Reshaping a minibinder for a protein-glutamate O-methyltransferase

The target is a protein-glutamate O-methyltransferase from Gammaproteobacteria, or possibly one domain of it.

Target sequence: MAWSLRTLPTLSQDQFVQWGKLLEERTGIQLVFQQKAWLESQIYSRLRDLGYDDYDSYYHFVAQDSIDSKLEWARLIDRIAVKETSFFRHRESIEYVRSYLQQKINNQSLQGSFDVWSLGCATGEEPYSLAMVVNDCFELAAISPYYGITAMDISSSALAAGRKGRYSKRRTEQVKPDEAKRYLQVCTDGSYEVVSKLRDRVCFTQSNIIHARQLPQVSVDVIFCQNLLVYFRRWLRRDVLNALVERLKPGGLLVVGLGEVMDWEHPEMQRTDDDQVQAYVRVER

Starting binder sequence: MEYKEIDLFDLSDELKEQLLKKLRKEASELPKDLDYYNISISEIQLDNGEKVKVLLKGTYDVKTNTVYIYEFEQEDGDVVYYSDNAYELELN

All structures and binding effects described here are predicted by computer, not measured.

What does N38F+Y68E+Y87K do to the starting binder? N38 hydrogen-bonds to the backbone of target V82, Y68 rests on target S41 and S45, and Y87 on target L5 and T7. The mutant ranks far worse. E68 forms salt bridges with target R48 and R79, and K87 keeps the old partners, but F38 cannot make the hydrogen bond. Losing that bond and two tyrosine rings may outweigh the new charge pairs.

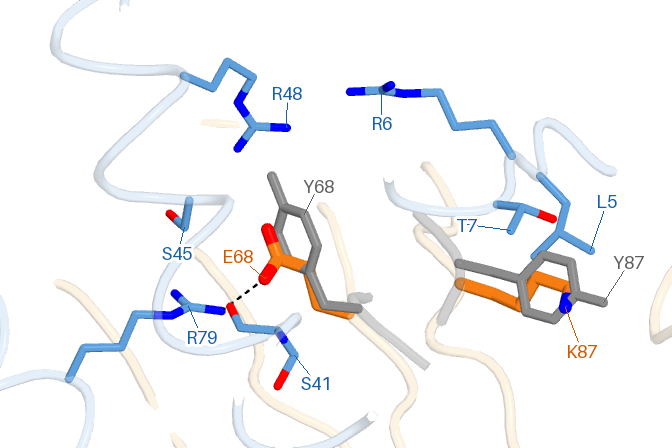
Y68E and Y87K near target L5, T7, R48 and R79, with old side chains gray, new ones orange and target residues blue. Only one of the repeated predictions is pictured each time, with dashes for its possible hydrogen bonds; the discussion ignores those that don't recur across predictions.

How does F9T+K16I fare? Loop residue F9 touches target L5, and K16, in the first helix, touches target M1 and W3. The ranking hardly moves. T9 still reaches L5 and I16 still reaches W3, so neither contact seems to need the original side chain.

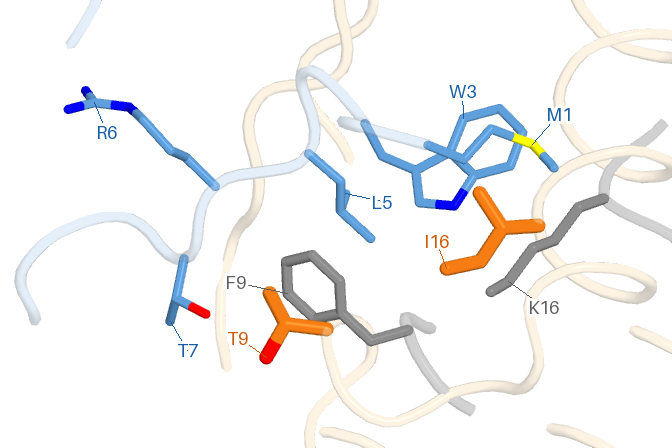
F9T and K16I beside target M1, W3 and L5.

What about L8I+L89V? Binder L8 grazes target W3 and L5, while L89, on the last strand, packs against both. The pair is predicted to be tolerated. I8 settles on L5 and V89 keeps both partners, probably because the patch stays hydrophobic.

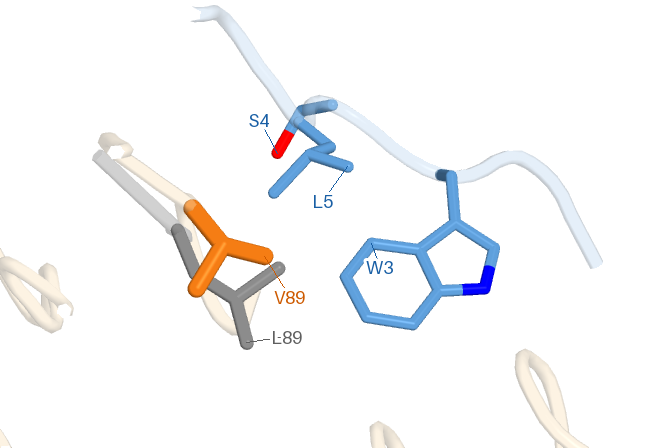
L89V beside target W3 and L5.

Where does E26L+A86M+Y87N land? E26 forms a salt bridge with target R170, and Y87 covers target L5 and T7. Between two strands, A86 hydrogen-bonds backbone to backbone with target L8 and touches target A37. This mutant is predicted to be very damaging. The salt bridge goes, N87 hydrogen-bonds to T7, and M86 pushes toward target E40, S41 and Y44. Crowding at 86 is plausible, though the lost charge or ring could also be responsible.

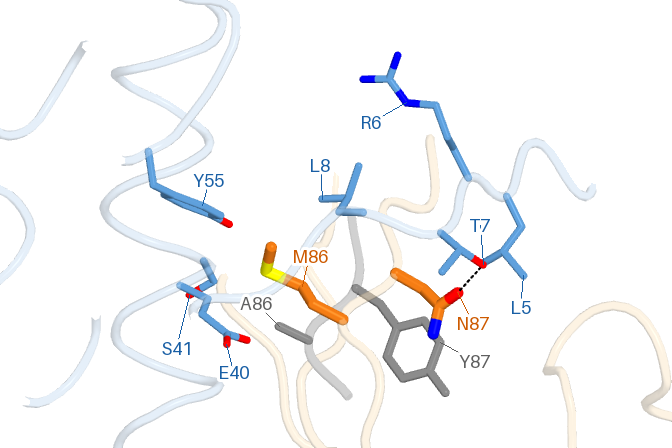
A86M and Y87N among target L5, T7, L8, E40 and S41.

What happens with P31D+T59D? Loop residue P31 only brushes target S168 and R171, and strand residue T59 hydrogen-bonds to target Q42. The mutant ranks better and becomes the parent sequence. D31 hydrogen-bonds to S168 and pairs with R171, while D59 keeps Q42 and adds a salt bridge to target R79. Acids plausibly suit this arginine-rich surface, though their separate effects are unknown.

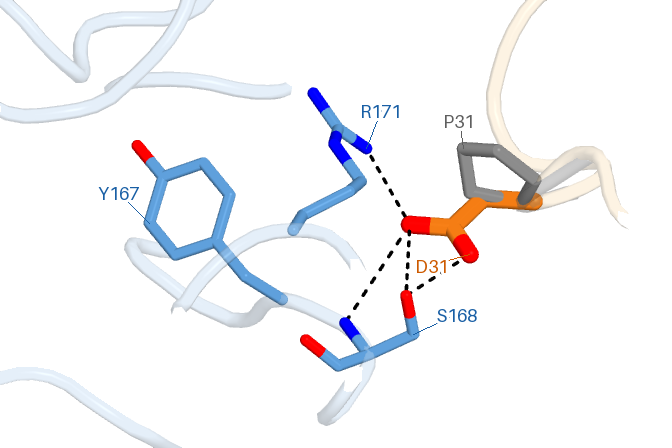
P31D next to target S168 and R171.

Does N38A+D61E+E90D shift the ranking? In the new parent sequence, N38 sits loosely by target K83 and E84, D61 has no steady partner, and E90 makes a backbone hydrogen bond with target S4. It stays about level. A38 and E61 make only glancing contacts and D90 keeps the backbone bond. Binder S40 gains a hydrogen bond to E84, perhaps offsetting weaker contacts around target R171.

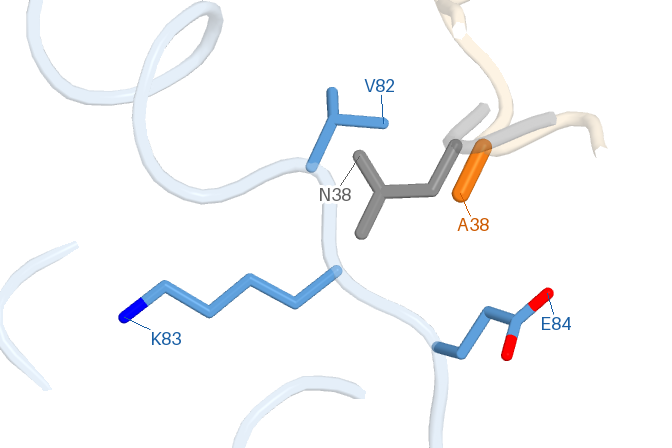
N38A beside target V82, K83 and E84.

What comes of E29K+L34S+N92D? E29 pairs with target R170, loop residue L34 lies against target T123 and S157, and N92 has no lasting contact. The result ranks worse. None of the new residues holds on to the target. Placing a positive charge near R170 and stripping away the leucine's packing are both likely costs.

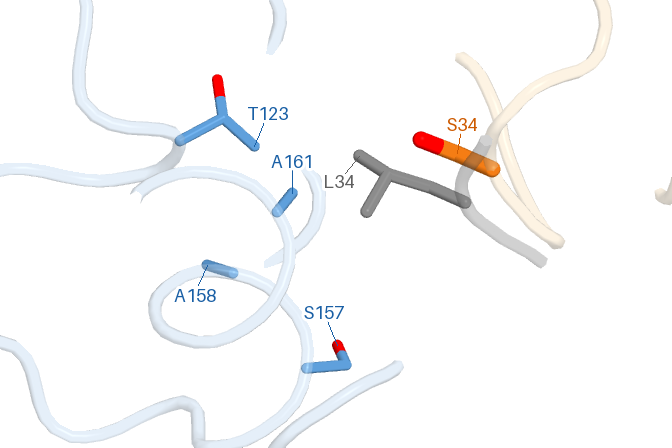
L34S near target T123, S157 and A161.

Is E17D+L19I any different from the parent sequence? In the first helix, E17 skims target M1 and L19 leans on target W3. The two designs rank alike. D17 gives up a marginal contact, and I19 offers W3 a similar hydrophobic surface.

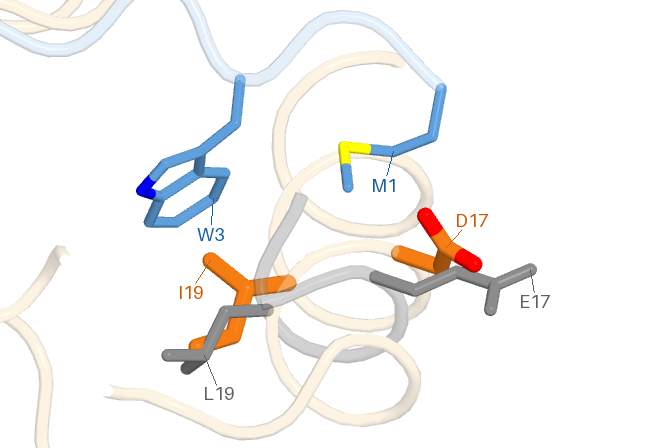
E17D and L19I near target M1 and W3.

How does F9H+N38A+Y68F compare? F9 touches target L5, N38 is at the edge of target K83 and E84, and Y68 rests on target L8 and S45. All three together are predicted to be tolerated. H9 and F68 keep their partners, and A38 tucks against K83 and E84. The tyrosine hydroxyl at 68 appears dispensable.

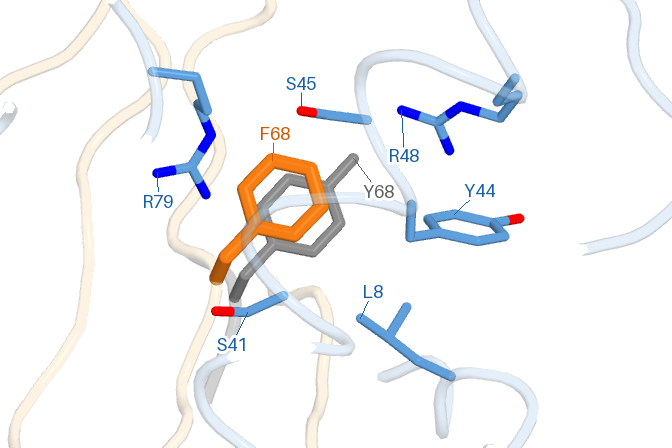
Y68F among target L8, S45, R48 and R79.

And Y68R+E90K? Y68 lies on target L8 and S45, and E90 runs alongside target S4. The combination is predicted to be damaging. K90 preserves the backbone bond, and R68 still packs but brings its charge close to target R48 and R79. Repulsion is a reasonable guess. Since glutamate at 68 also appeared in a poor mutant, the ring itself may matter too.

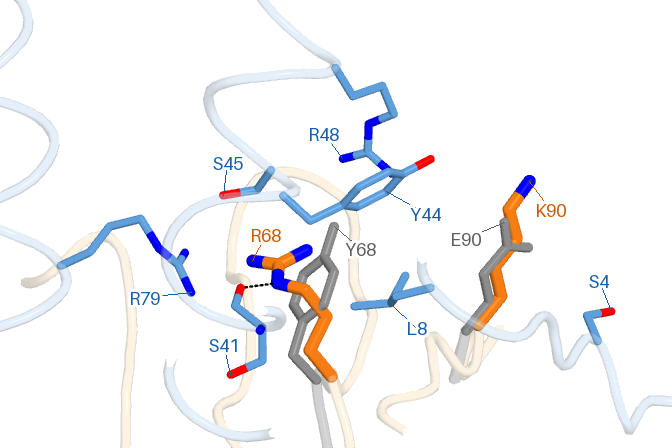
Y68R and E90K with target S4, L8, R48 and R79.

What is the effect of L8F+A86M? Binder L8 is barely in reach of target W3 and L5, while A86 sits against target L8 and A37. The mutant ranks far worse. Its position on the target is too uncertain to read contacts from. Both mutants with M86 fare very badly, which suggests that the site has little room, although neither tests it alone.

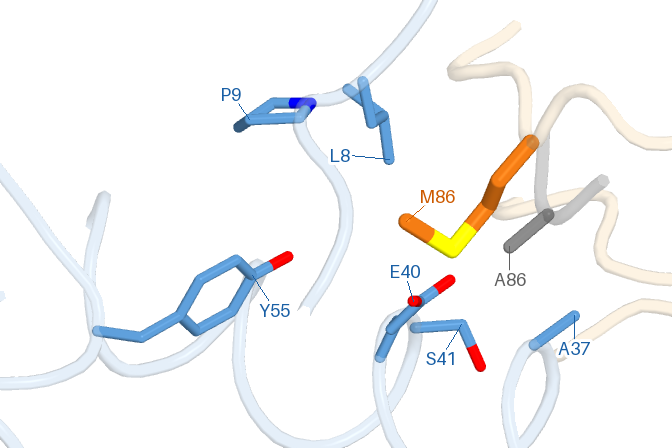
A86M near target L8, A37, E40 and S41.

Does L20V+Y36W change things? L20 grazes target A2 and W3, and strand residue Y36 packs against target R79. No real difference is predicted. V20 meets W3, and W36 extends to target Q42 and S45, hydrogen-bonding to Q42. Binder D59 loses its salt bridge to R79, so gains and losses may cancel.

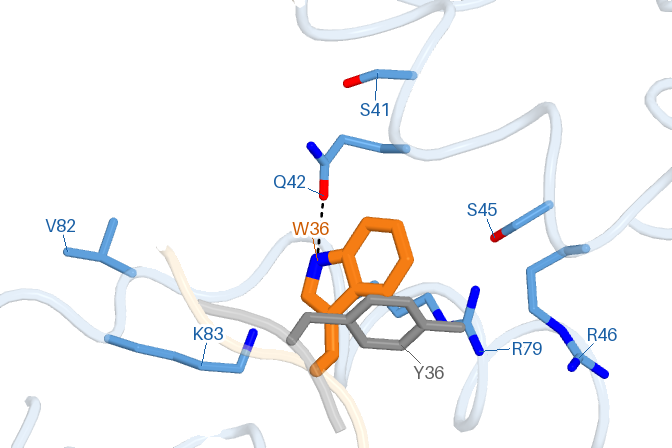
Y36W beside target Q42, S45 and R79.

How about N85Q+E90D+N92K? N85 touches target T7, E90 bonds to the backbone of target S4, and N92 is free of the target. The substitutions are predicted to be tolerated. Q85 loosens from T7, D90 retains the backbone bond and K92 stays unengaged, suggesting that these side chains contribute little.

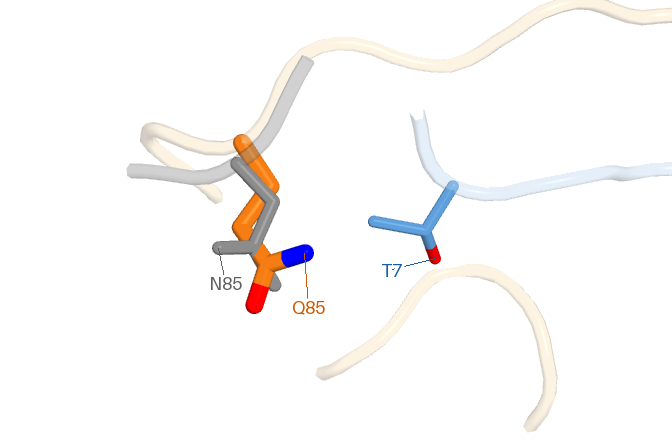
N85Q next to target T7.

What does K16P+L20Y bring? K16 contacts target M1 and W3, and L20 lightly touches target A2 and W3. The mutant ranks level with the parent sequence. P16 stays on W3 and Y20 covers M1 and W3. Proline often disrupts helices, and the contacts do not explain why it passes here.

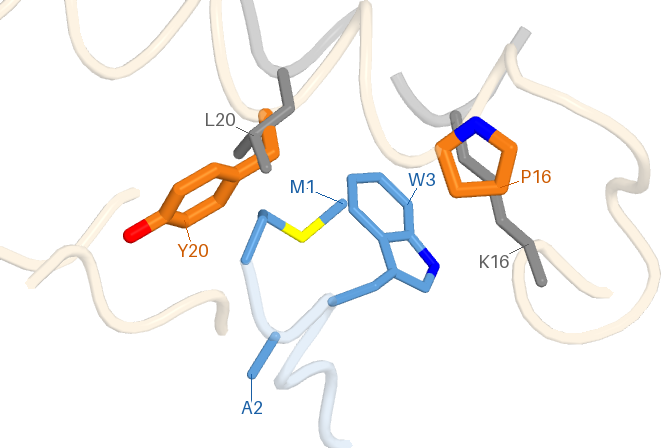
K16P and L20Y by target M1, A2 and W3.

Where does L20K+R24I+E88M leave the binder? L20 is marginal and R24 has no steady partner, but E88 forms a backbone hydrogen bond with target R6 and salt bridges with target R6 and R48. The ranking is essentially unchanged. M88 keeps the backbone bond and packs along both arginines, K20 hydrogen-bonds to the backbone of target A2, and I24 stays clear. These additions may make up for the lost salt bridges.

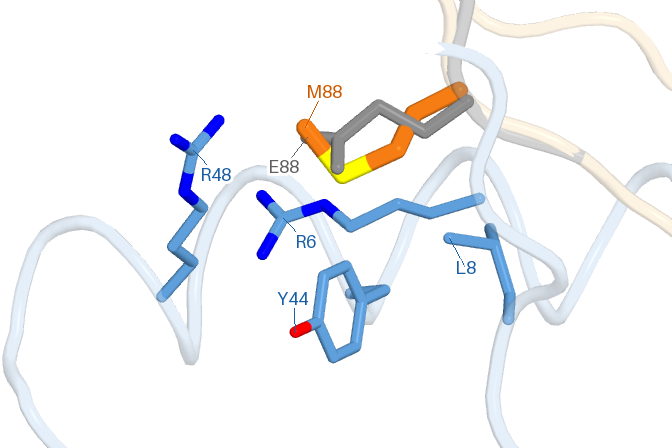
E88M among target R6, L8 and R48.

What follows from N38A+D59T+Y68F? N38 hovers by target K83 and E84, D59 engages target Q42 and R79, and Y68 rests on target L8 and S45. This set is predicted to be advantageous and becomes the parent sequence. A38 and F68 pack as they did earlier, and the restored T59 bonds to Q42 and lies against R79. Binder D61 now pairs with R79 and hydrogen-bonds to S45, while binder S40 bonds to E84.

N38A and Y68F made no difference alongside F9H, so the threonine may help, perhaps by leaving R79 to D61. That would also point to D31 as the source of the earlier gain, though no mutant isolates either.

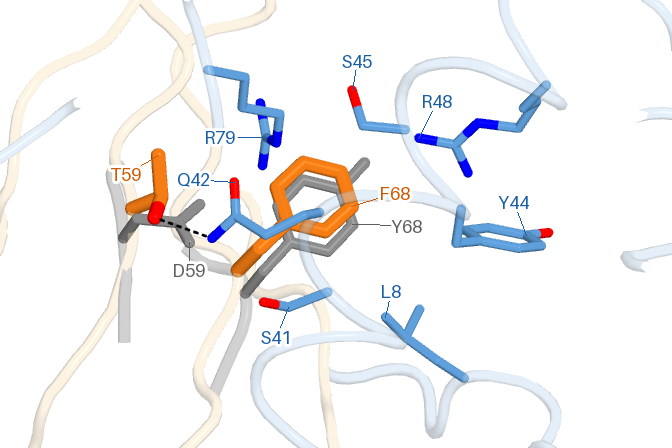
D59T and Y68F near target L8, Q42, S45 and R79.

Does F9H+E29L+Y37N alter the picture? F9 touches target L5, E29 pairs with target R170, and Y37 skims target V82 and R171. The mutant ranks about the same. H9 adds a hydrogen bond to the L5 backbone, L29 packs against R170 and N37 remains peripheral. The salt bridge at 29 seems replaceable, so the earlier drop may owe more to the lysine's charge or to L34S.

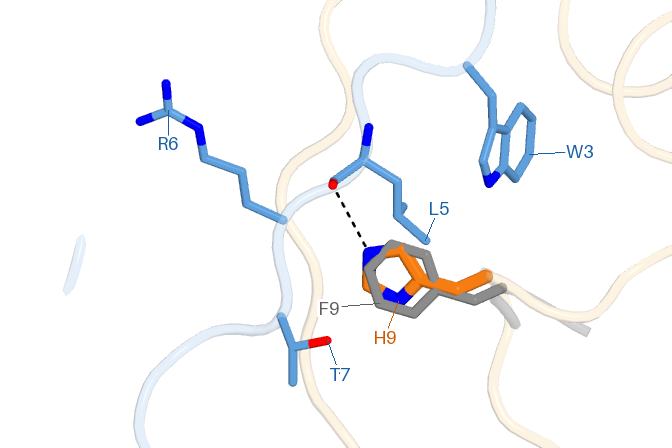
F9H beside target W3 and L5.

The best design overall carries P31D+N38A+Y68F. It ranks better than the start, and its interface is predicted with confidence.

Final binder sequence: MEYKEIDLFDLSDELKEQLLKKLRKEASELDKDLDYYAISISEIQLDNGEKVKVLLKGTYDVKTNTVFIYEFEQEDGDVVYYSDNAYELELN

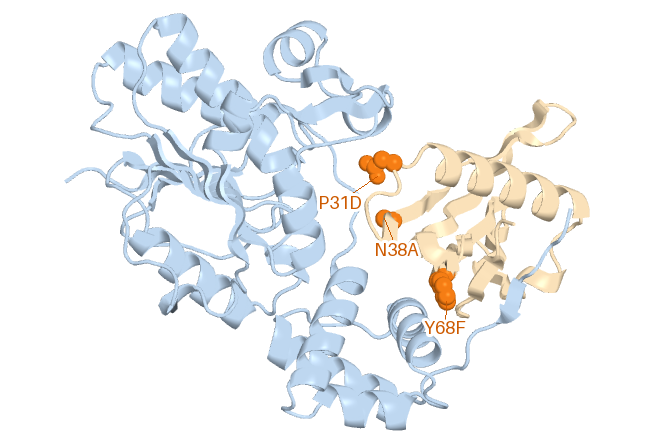
The final complex, with the target pale blue, the binder pale orange and side chains that differ from the start as orange spheres.

The predictions favor a binder whose residues 86 to 90 pair through their backbone with target S4, R6 and L8. Keep alanine at 86, tyrosine at 87 and a hydrophobic residue at 89, while 88 accepts glutamate or methionine. Binder positions 9, 16 and 20, around target W3 and L5, allow considerable variety.

Against the target helix spanning A37 to R48, the favored arrangement is aromatic rings at binder 68 and 70, with T59 bonding to target Q42. Target R79 is met by an aromatic residue at 36 and aspartate at 61, and a small alanine at 38 fits by target K83 and E84. Acids at 26 and 31 complement target R170 and R171, with glutamate or leucine at 29 and leucine packing at 34.

The things to avoid, all inferred from combined substitutions, are bulk at 86, either charge at 68, a positive charge at 29, and losing the ring at 87 or the leucine at 34.